# Editing a minibinder against an FkbM family methyltransferase

Let us begin with a methionine, a flexible, greasy side chain on a helix of our target, an FkbM family methyltransferase from Phenylobacterium sp. A 90-residue minibinder was modelled with its first and third helices gathered around it. Every structure and binding outcome here was computed, not measured.

The target: MTARLVRPERNTSYALGGVDVVLKSILRDVQVGTYLDIGANHPVNYSNTYLFYEMGWSGFAVDGNIAYMVDWSKNRPRDKFLNEIVTDSRKTVIFEIFPDSTMSTIEKSTGERYRKRFDSSEINEIECESTTIFEIYRSTIKTEVHLMSIDIEGEEINALRGARLDVFRPGVVCVEIKSVSVHNIRDNEVYQYMEGFGYHLIAKMPLDSIFVDTRKPYLSWIPDGIV

The starting binder: SNEDVDEYNLKKLLRFYEKQIKKFKKFVKKSKKSGKIDEKKYKKRYKQVLVLYELLKKLKEFVNKKELDKAFKYAEKFKENVNEYKKFVN

Folding the sequences together gives this model.
Amino acid sequence: MTARLVRPERNTSYALGGVDVVLKSILRDVQVGTYLDIGANHPVNYSNTYLFYEMGWSGFAVDGNIAYMVDWSKNRPRDKFLNEIVTDSRKTVIFEIFPDSTMSTIEKSTGERYRKRFDSSEINEIECESTTIFEIYRSTIKTEVHLMSIDIEGEEINALRGARLDVFRPGVVCVEIKSVSVHNIRDNEVYQYMEGFGYHLIAKMPLDSIFVDTRKPYLSWIPDGIV
Amino acid sequence: SNEDVDEYNLKKLLRFYEKQIKKFKKFVKKSKKSGKIDEKKYKKRYKQVLVLYELLKKLKEFVNKKELDKAFKYAEKFKENVNEYKKFVN
């Protein structure tokens, strides 16, 4: 009686832990939207946004490592790659690029840990001026952002402080928060910051936490009592 | 505009690639001097450095002419050649 079997829906996932599939479910009412990927890294491998690109979405990728530009141009031509370093303000920073491209950072303690793993001749240091999420939004994007993904190796809270979340309101914010359990998440600095701007935690994944602004029309399917 | 952002990125990439070639060239010379590679391997690696310089020259040319599609193609060729060299060094 094979004719009565219902074939399960299959999903491809590119993100660690299936975060992109979870984000797809939350954003079910957005057919073709826009993302902002902060700390974008590789355009396909472990991307929180590549699944949406395949669905017809487009957006903006921000990373301090200019070497990724070629990969983005080749694999995601609808998207715009911005070689910028995001912090809480415009300021002079030293950006360290390690041989493993996933280890680029401006955070001093993280950089000191990485320096112990590599020969100094293998490390590229770039002095440049940082920017903020709000400046990128105001100067370059200027439209609704449905999904903002933030993974910048320990600088997430500073990036959020520069986002002007009172004015710039991505519907869904996916931010990496390491080493925090579901039991302790309410004590976390990023959690408290997001709650202070009316964003509510809808999912806590091992590495990523997903916040939503339920006042967005495309998130109205989320019941008021759930978040 | 989008073309303005692409041109700006390509100019940054040019500076990054110039630094990469210089580092690779120094690595090849250091390897010969320390005895890690013989004369035959040194000549082969140095020819690879020259290929990278030729690709960079083409990339510069197309960036200066604002032929950005061609510039991107040479940027890809440059990265592919660097990745091939890394397979044999590592």

Each mutant was made from, and compared with, the best design so far, which I will call the parent sequence. Edited residues always belonged to the binder.

## 1. Asp6, Leu10 and Ala75

We start with tyrosine in place of Asp6, asparagine in place of Leu10 and methionine in place of Ala75. On the first helix, Asp6 had formed a salt bridge with target Lys80, and Leu10 had rested on target Met69. On the third, Ala75 had grazed target Val70.

This binder was a far weaker predicted hit than the parent sequence. No reliable pose emerged. A polar amide may have suited the methionine poorly, but that edit was not isolated.

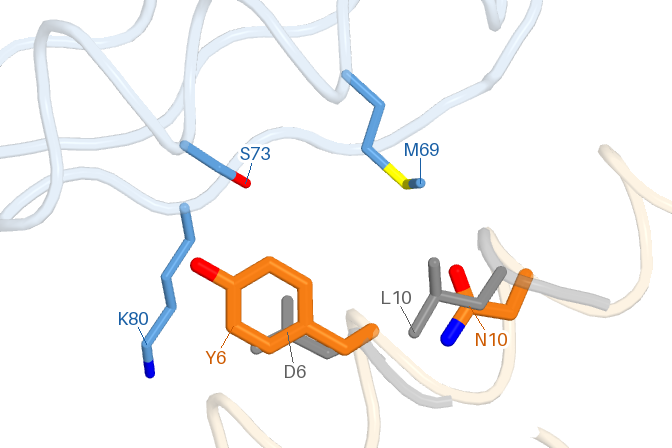
Tyrosine in place of Asp6 and asparagine in place of Leu10, old side chains gray and new ones orange, with target Met69, Ser73 and Lys80 in blue. Throughout, dashed lines are the polar contacts of just the one model drawn; the text goes by what most predictions agree on, which may be fewer bonds.

## 2. Asn2, Asp6 and Tyr17

Next came tyrosine in place of Asn2, glutamate in place of Asp6 and leucine in place of Tyr17. Asn2 and Asp6 had met target Lys80, while Tyr17 had brushed target Val70.

With these introduced, the computed verdict was severe impairment. The binder could not be placed confidently, and since glutamate kept the negative charge, charge alone offered no explanation.

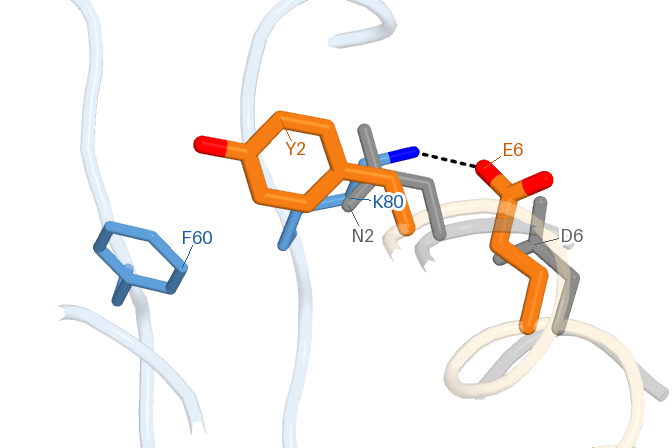
Tyrosine in place of Asn2 and glutamate in place of Asp6, with target Phe60 and Lys80.

## 3. Leu13

Now consider alanine in place of Leu13, a first-helix residue that had lain against target Ile66 and Met69.

Carrying it, the binder was essentially unchanged in predicted binding, and the edit was not kept. Ala13 still reached Met69, but the pose shifted, parting binder Phe16 from target Ala67 and binder Lys79 from target Val70. Leucine's full bulk seemed dispensable.

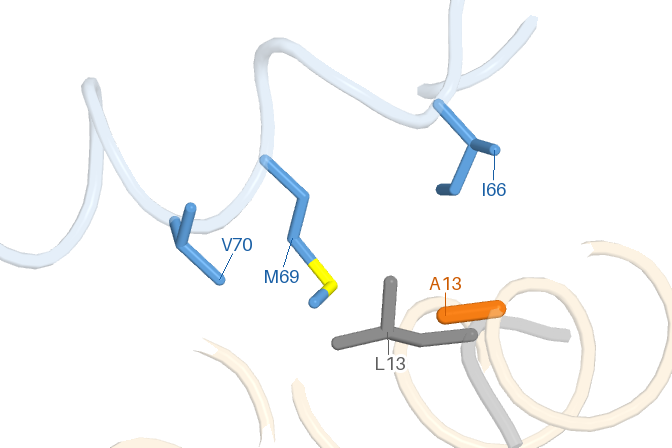
Alanine in place of Leu13, with target Ile66, Met69 and Val70.

## 4. Asn9, Tyr17 and Phe72

This mutant had histidine in place of Asn9, threonine in place of Tyr17 and valine in place of Phe72. Asn9 had nestled against target Ile66 and Met69 and hydrogen-bonded to the backbone of target Phe81. Tyr17 had skimmed target Val70, and Phe72 had covered target Met69 and Ser73.

Afterwards, the binder was predicted to hold on more loosely than the parent sequence. Its position was uncertain; perhaps histidine's ring could not reproduce the backbone bond, though the other edits may have contributed.

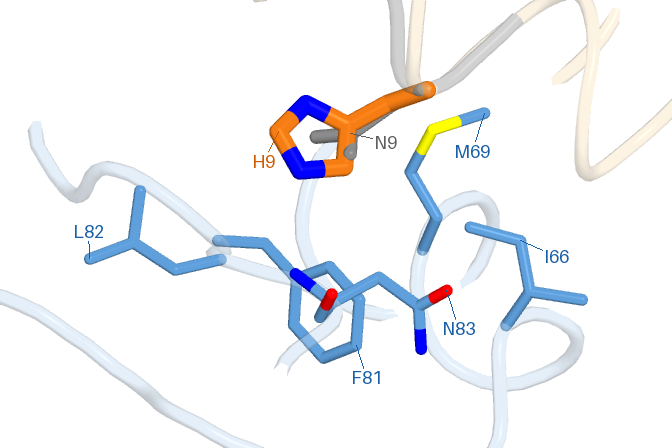
Histidine in place of Asn9, laid onto the earlier pose, with target Ile66, Met69 and Phe81.

## 5. Asp6

Here we examine asparagine in place of Asp6, which removed the charge that had paired with target Lys80.

Modelled binding was about the same, and the parent sequence stayed. Asn6 only brushed target Met69, so the salt bridge apparently added little, as is common for ion pairs exposed to water.

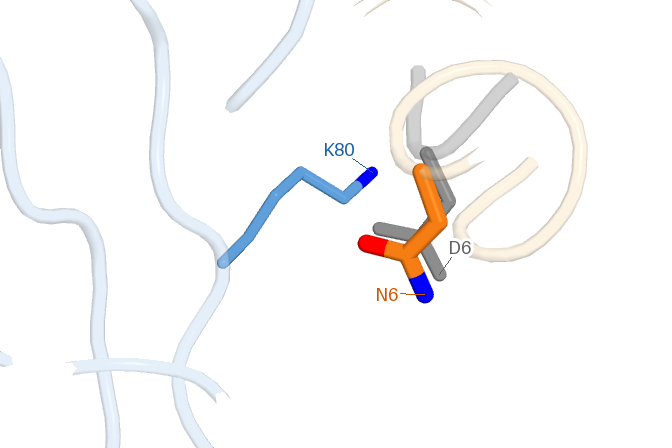
Asparagine in place of Asp6, with target Lys80.

## 6. Asp6, Leu10 and Ala75

Then came glutamate in place of Asp6, isoleucine in place of Leu10 and histidine in place of Ala75. The originals had touched target Lys80, Met69 and, faintly, Val70, respectively.

Think of this set as a large downgrade to predicted binding. It yielded no trustworthy pose. Isoleucine's branching near the backbone, or crowding at binder position 75, may have been responsible.

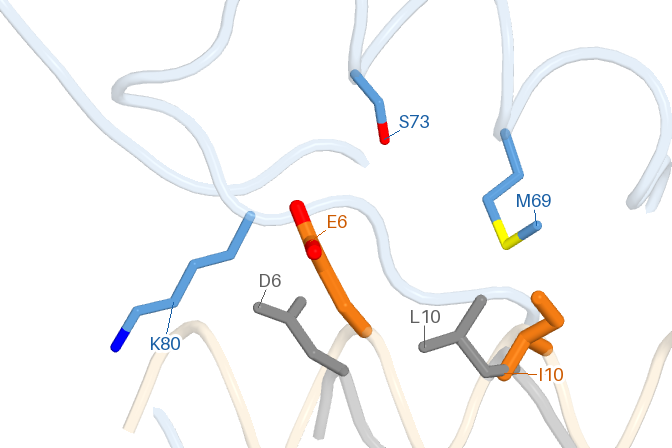
Glutamate in place of Asp6 and isoleucine in place of Leu10, with target Met69, Ser73 and Lys80.

## 7. Phe16, Glu76 and Lys79

Take histidine in place of Phe16, alanine in place of Glu76 and leucine in place of Lys79. Phe16 had leaned on target Ile66 and Ala67, and Glu76 on target Val70 and Lys74. Lys79 had engaged the target's Ala67 backbone, Val70 and, through a salt bridge, Asp71.

This binder was a much weaker computed hit than the parent sequence, with no dependable placement. Disturbing both helices together plausibly cost too much contact.

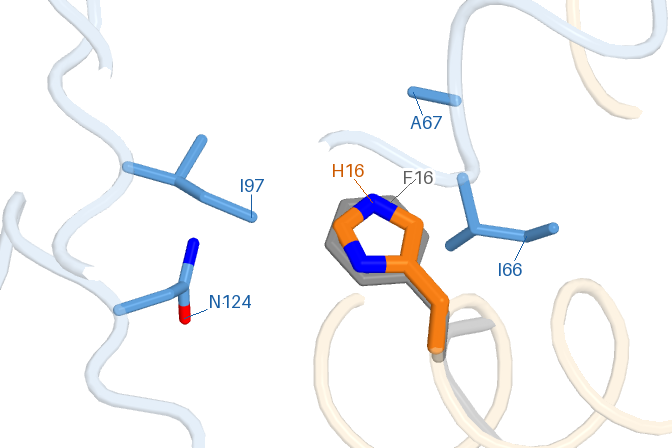
Histidine in place of Phe16, laid onto the earlier pose, with target Ile66, Ala67, Ile97 and Asn124.

## 8. Asn9, Ala75 and Glu76

This mutant carried aspartate in place of Asn9, isoleucine in place of Ala75 and aspartate in place of Glu76. Asn9 had bonded to the target's Phe81 backbone, while the other two had bordered target Val70.

Once they were introduced, the predicted verdict was heavy impairment. The pose was unresolved. Aspartate's side chain cannot donate a hydrogen bond as asparagine's does, which was one possible cause.

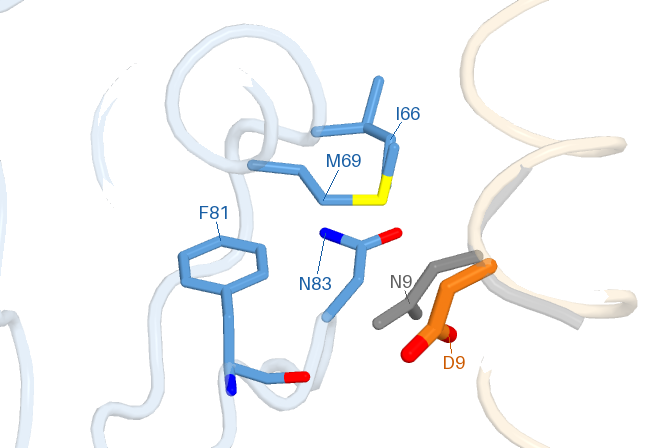
Aspartate in place of Asn9, laid onto the earlier pose, with target Ile66, Met69 and Phe81.

## 9. Asn9, Phe16 and Glu80

Now picture valine in place of Asn9, aspartate in place of Phe16 and isoleucine in place of Glu80. Asn9 and Phe16 had flanked target Ile66, and Glu80 had just reached target Lys74.

Carrying these, the binder was greatly impaired in modelled binding. No convincing complex formed. Valine offered no side-chain hydrogen bond, and aspartate brought charge toward a greasy patch; either might have hurt.

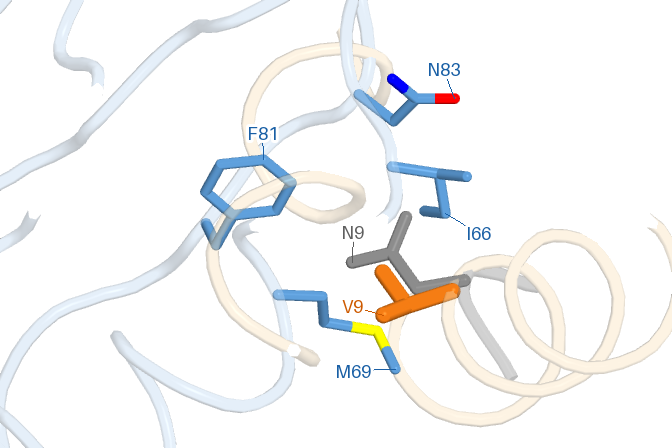
Valine in place of Asn9, laid onto the earlier pose, with target Ile66, Met69 and Phe81.

## 10. Asp6, Asp69 and Phe72

Next were glutamine in place of Asp6, glutamate in place of Asp69 and leucine in place of Phe72. Asp6 had paired with target Lys80, Asp69 had lacked a steady partner, and Phe72 had sat on target Met69 and Ser73.

After these edits, the binder was predicted to hold on far more tightly, and it became the parent sequence. Leu72 kept both of the ring's partners, Gln6 lightly touched the same pair, and Glu69 made no lasting contact. Binder Phe16 left target Ala67, and binder Lys79 left target Val70. Leucine may have fitted the methionine better, but the contacts did not explain so large a gain.

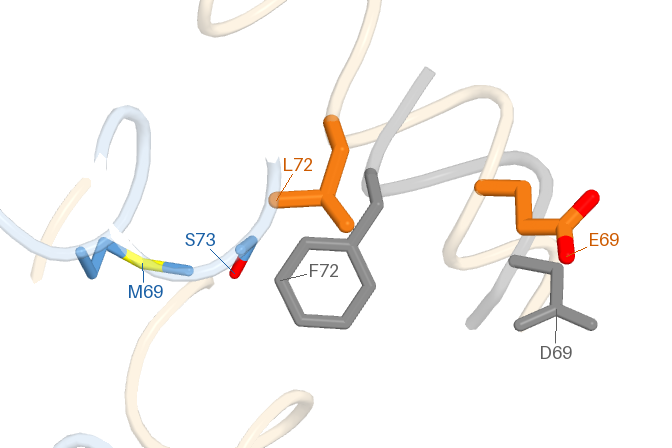
Leucine in place of Phe72 and glutamate in place of Asp69, with target Met69 and Ser73.

## 11. Lys66, Val82 and Asn90

Here we examine arginine in place of Lys66, arginine in place of Val82 and histidine in place of Asn90. Val82 sat on the third helix, the others in loops, and none had steadily touched the target.

Predicted binding was diminished. His90 lay against target Glu122 and hydrogen-bonded to it, but binder Asn2, Leu13 and Glu76 lost their packing against target Lys80, Met69 and Lys74, respectively. Those losses probably outweighed the new contact.

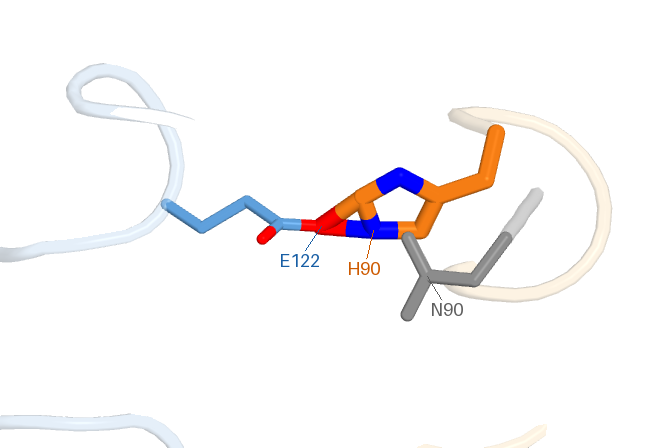
Histidine in place of Asn90, with target Glu122.

## 12. Lys12, Leu13 and Glu76

This mutant had methionine in place of Lys12, arginine in place of Leu13 and aspartate in place of Glu76. Lys12 had lain along target Ile66 and hydrogen-bonded to target Asn83, both backbone and side chain. Leu13 had covered target Ile66 and Met69, while Glu76 had met target Val70 and formed a salt bridge with target Lys74.

Think of these as a steep computed downgrade. No credible pose remained. Lost hydrogen bonds, charge on a hydrophobic patch and a shorter acid were all possible reasons.

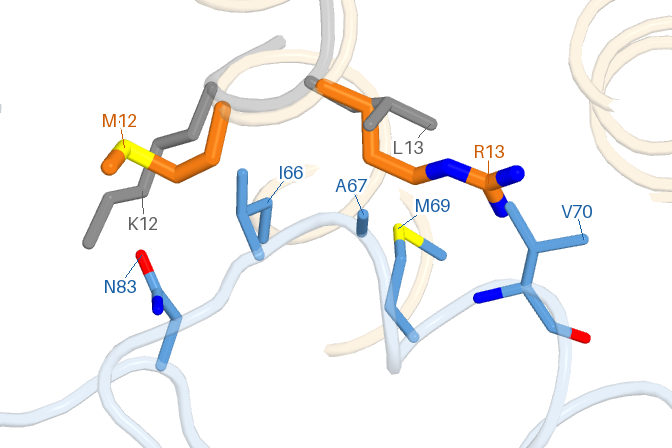
Arginine in place of Leu13 and methionine in place of Lys12, laid onto the earlier pose, with target Ile66, Met69 and Asn83.

## 13. Leu13, Phe27 and Leu72

Then came valine in place of Leu13, leucine in place of Phe27 and phenylalanine in place of Leu72. Both original leucines had pressed on target Met69, and Phe27, farther along the first helix, on target Ser121.

This binder was a far weaker predicted hit than the parent sequence and could not be reliably positioned. That was consistent with a preference for leucine at 72, without proving it. Since alanine had been tolerated at 13, lost bulk there seemed an insufficient explanation.

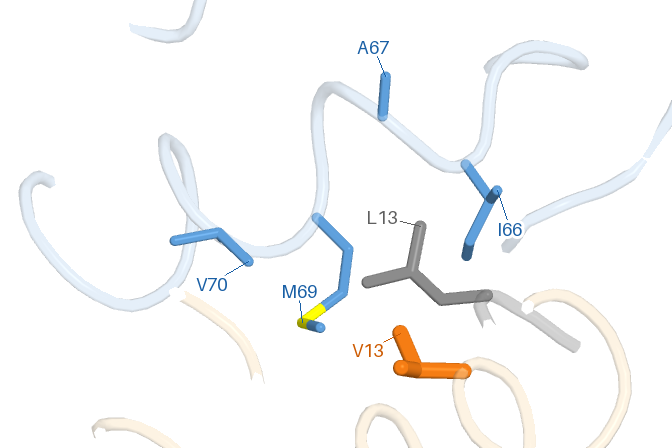
Valine in place of Leu13, with target Ile66, Ala67, Met69 and Val70.

## 14. Lys79, Val82 and Lys86

Consider glutamine in place of Lys79, arginine in place of Val82 and isoleucine in place of Lys86, a loop residue. Only Lys79 had held a steady contact, its salt bridge to target Asp71.

With these introduced, the computed verdict was improvement, making this the parent sequence. Gln79 hydrogen-bonded to Asp71, Ile86 settled on target Pro99, and Arg82 grazed that proline, while binder Asn2 slipped off target Lys80. Hydrophobic contact with the proline ring plausibly helped, although no edit was tested alone.

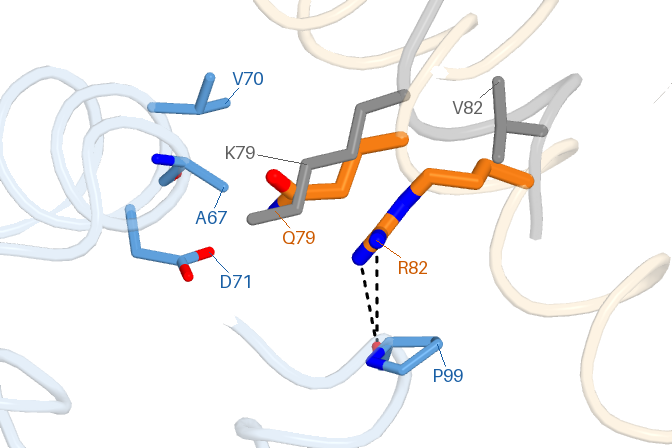
Glutamine in place of Lys79 and arginine in place of Val82, with target Asp71 and Pro99.

## 15. Val5

Now take leucine in place of Val5, early in the first helix. Valine had scarcely reached the target strand bearing Lys80, Phe81 and Leu82.

Carrying this edit, the binder was improved in predicted binding, and the edit was kept. Leu5 packed against target Lys80 and Leu82, probably because its extra carbon extended its reach.

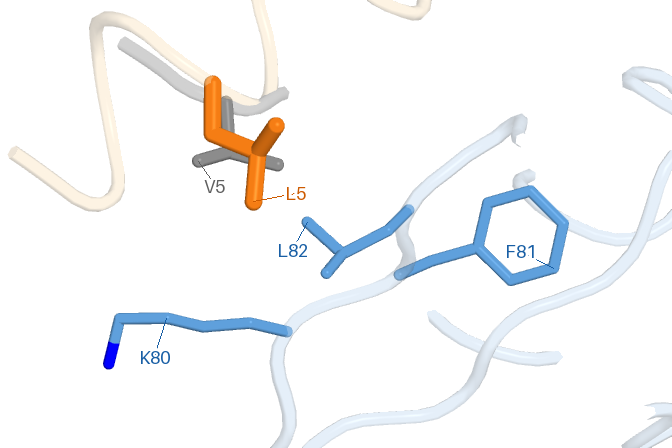
Leucine in place of Val5, with target Lys80, Phe81 and Leu82.

## What the predictions favored

That mutant was the best overall, with a confidently modelled interface and far better predicted binding than the start. It carried forward Leu5, Gln6, Glu69, Leu72, Gln79, Arg82 and Ile86.

Its sequence: SNEDLQEYNLKKLLRFYEKQIKKFKKFVKKSKKSGKIDEKKYKKRYKQVLVLYELLKKLKEFVNKKELEKALKYAEKFQENRNEYIKFVN

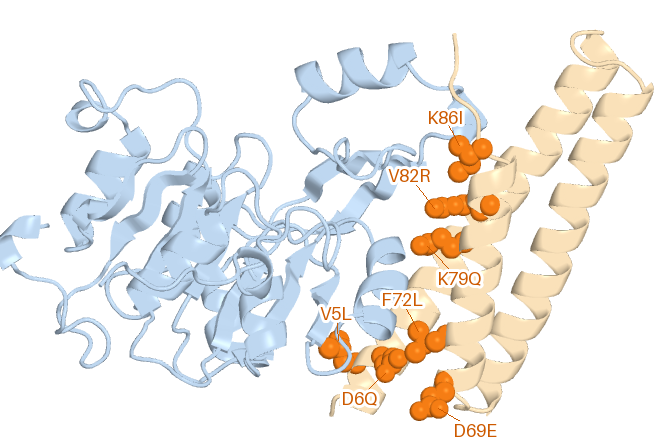
The final complex, target pale blue and binder pale orange, with side chains that differ from the start as orange spheres.

So what did this target want? The predictions favored hydrophobic cover for its Met69 and Ile66, supplied by binder Leu10, Leu13, Phe16 and Leu72. Alongside, they favored keeping hydrogen-bond donors: binder Asn9 for the target's Phe81 backbone and binder Lys12 for its Asn83. Binder Glu76 spanned target Val70 and Lys74, while binder Lys23, Phe24 and Phe27 gathered around target Ser121. At the edges, the predictions favored leucine at binder position 5 and, less certainly, isoleucine at 86.

The salt bridges from binder positions 6 and 79 appeared optional. What the predictions argued against, always in combined edits, was replacing binder Asn9 or Lys12, shortening Glu76, enlarging Ala75, or putting polar or charged side chains at positions 10, 13 and 16, facing the target's greasy patch.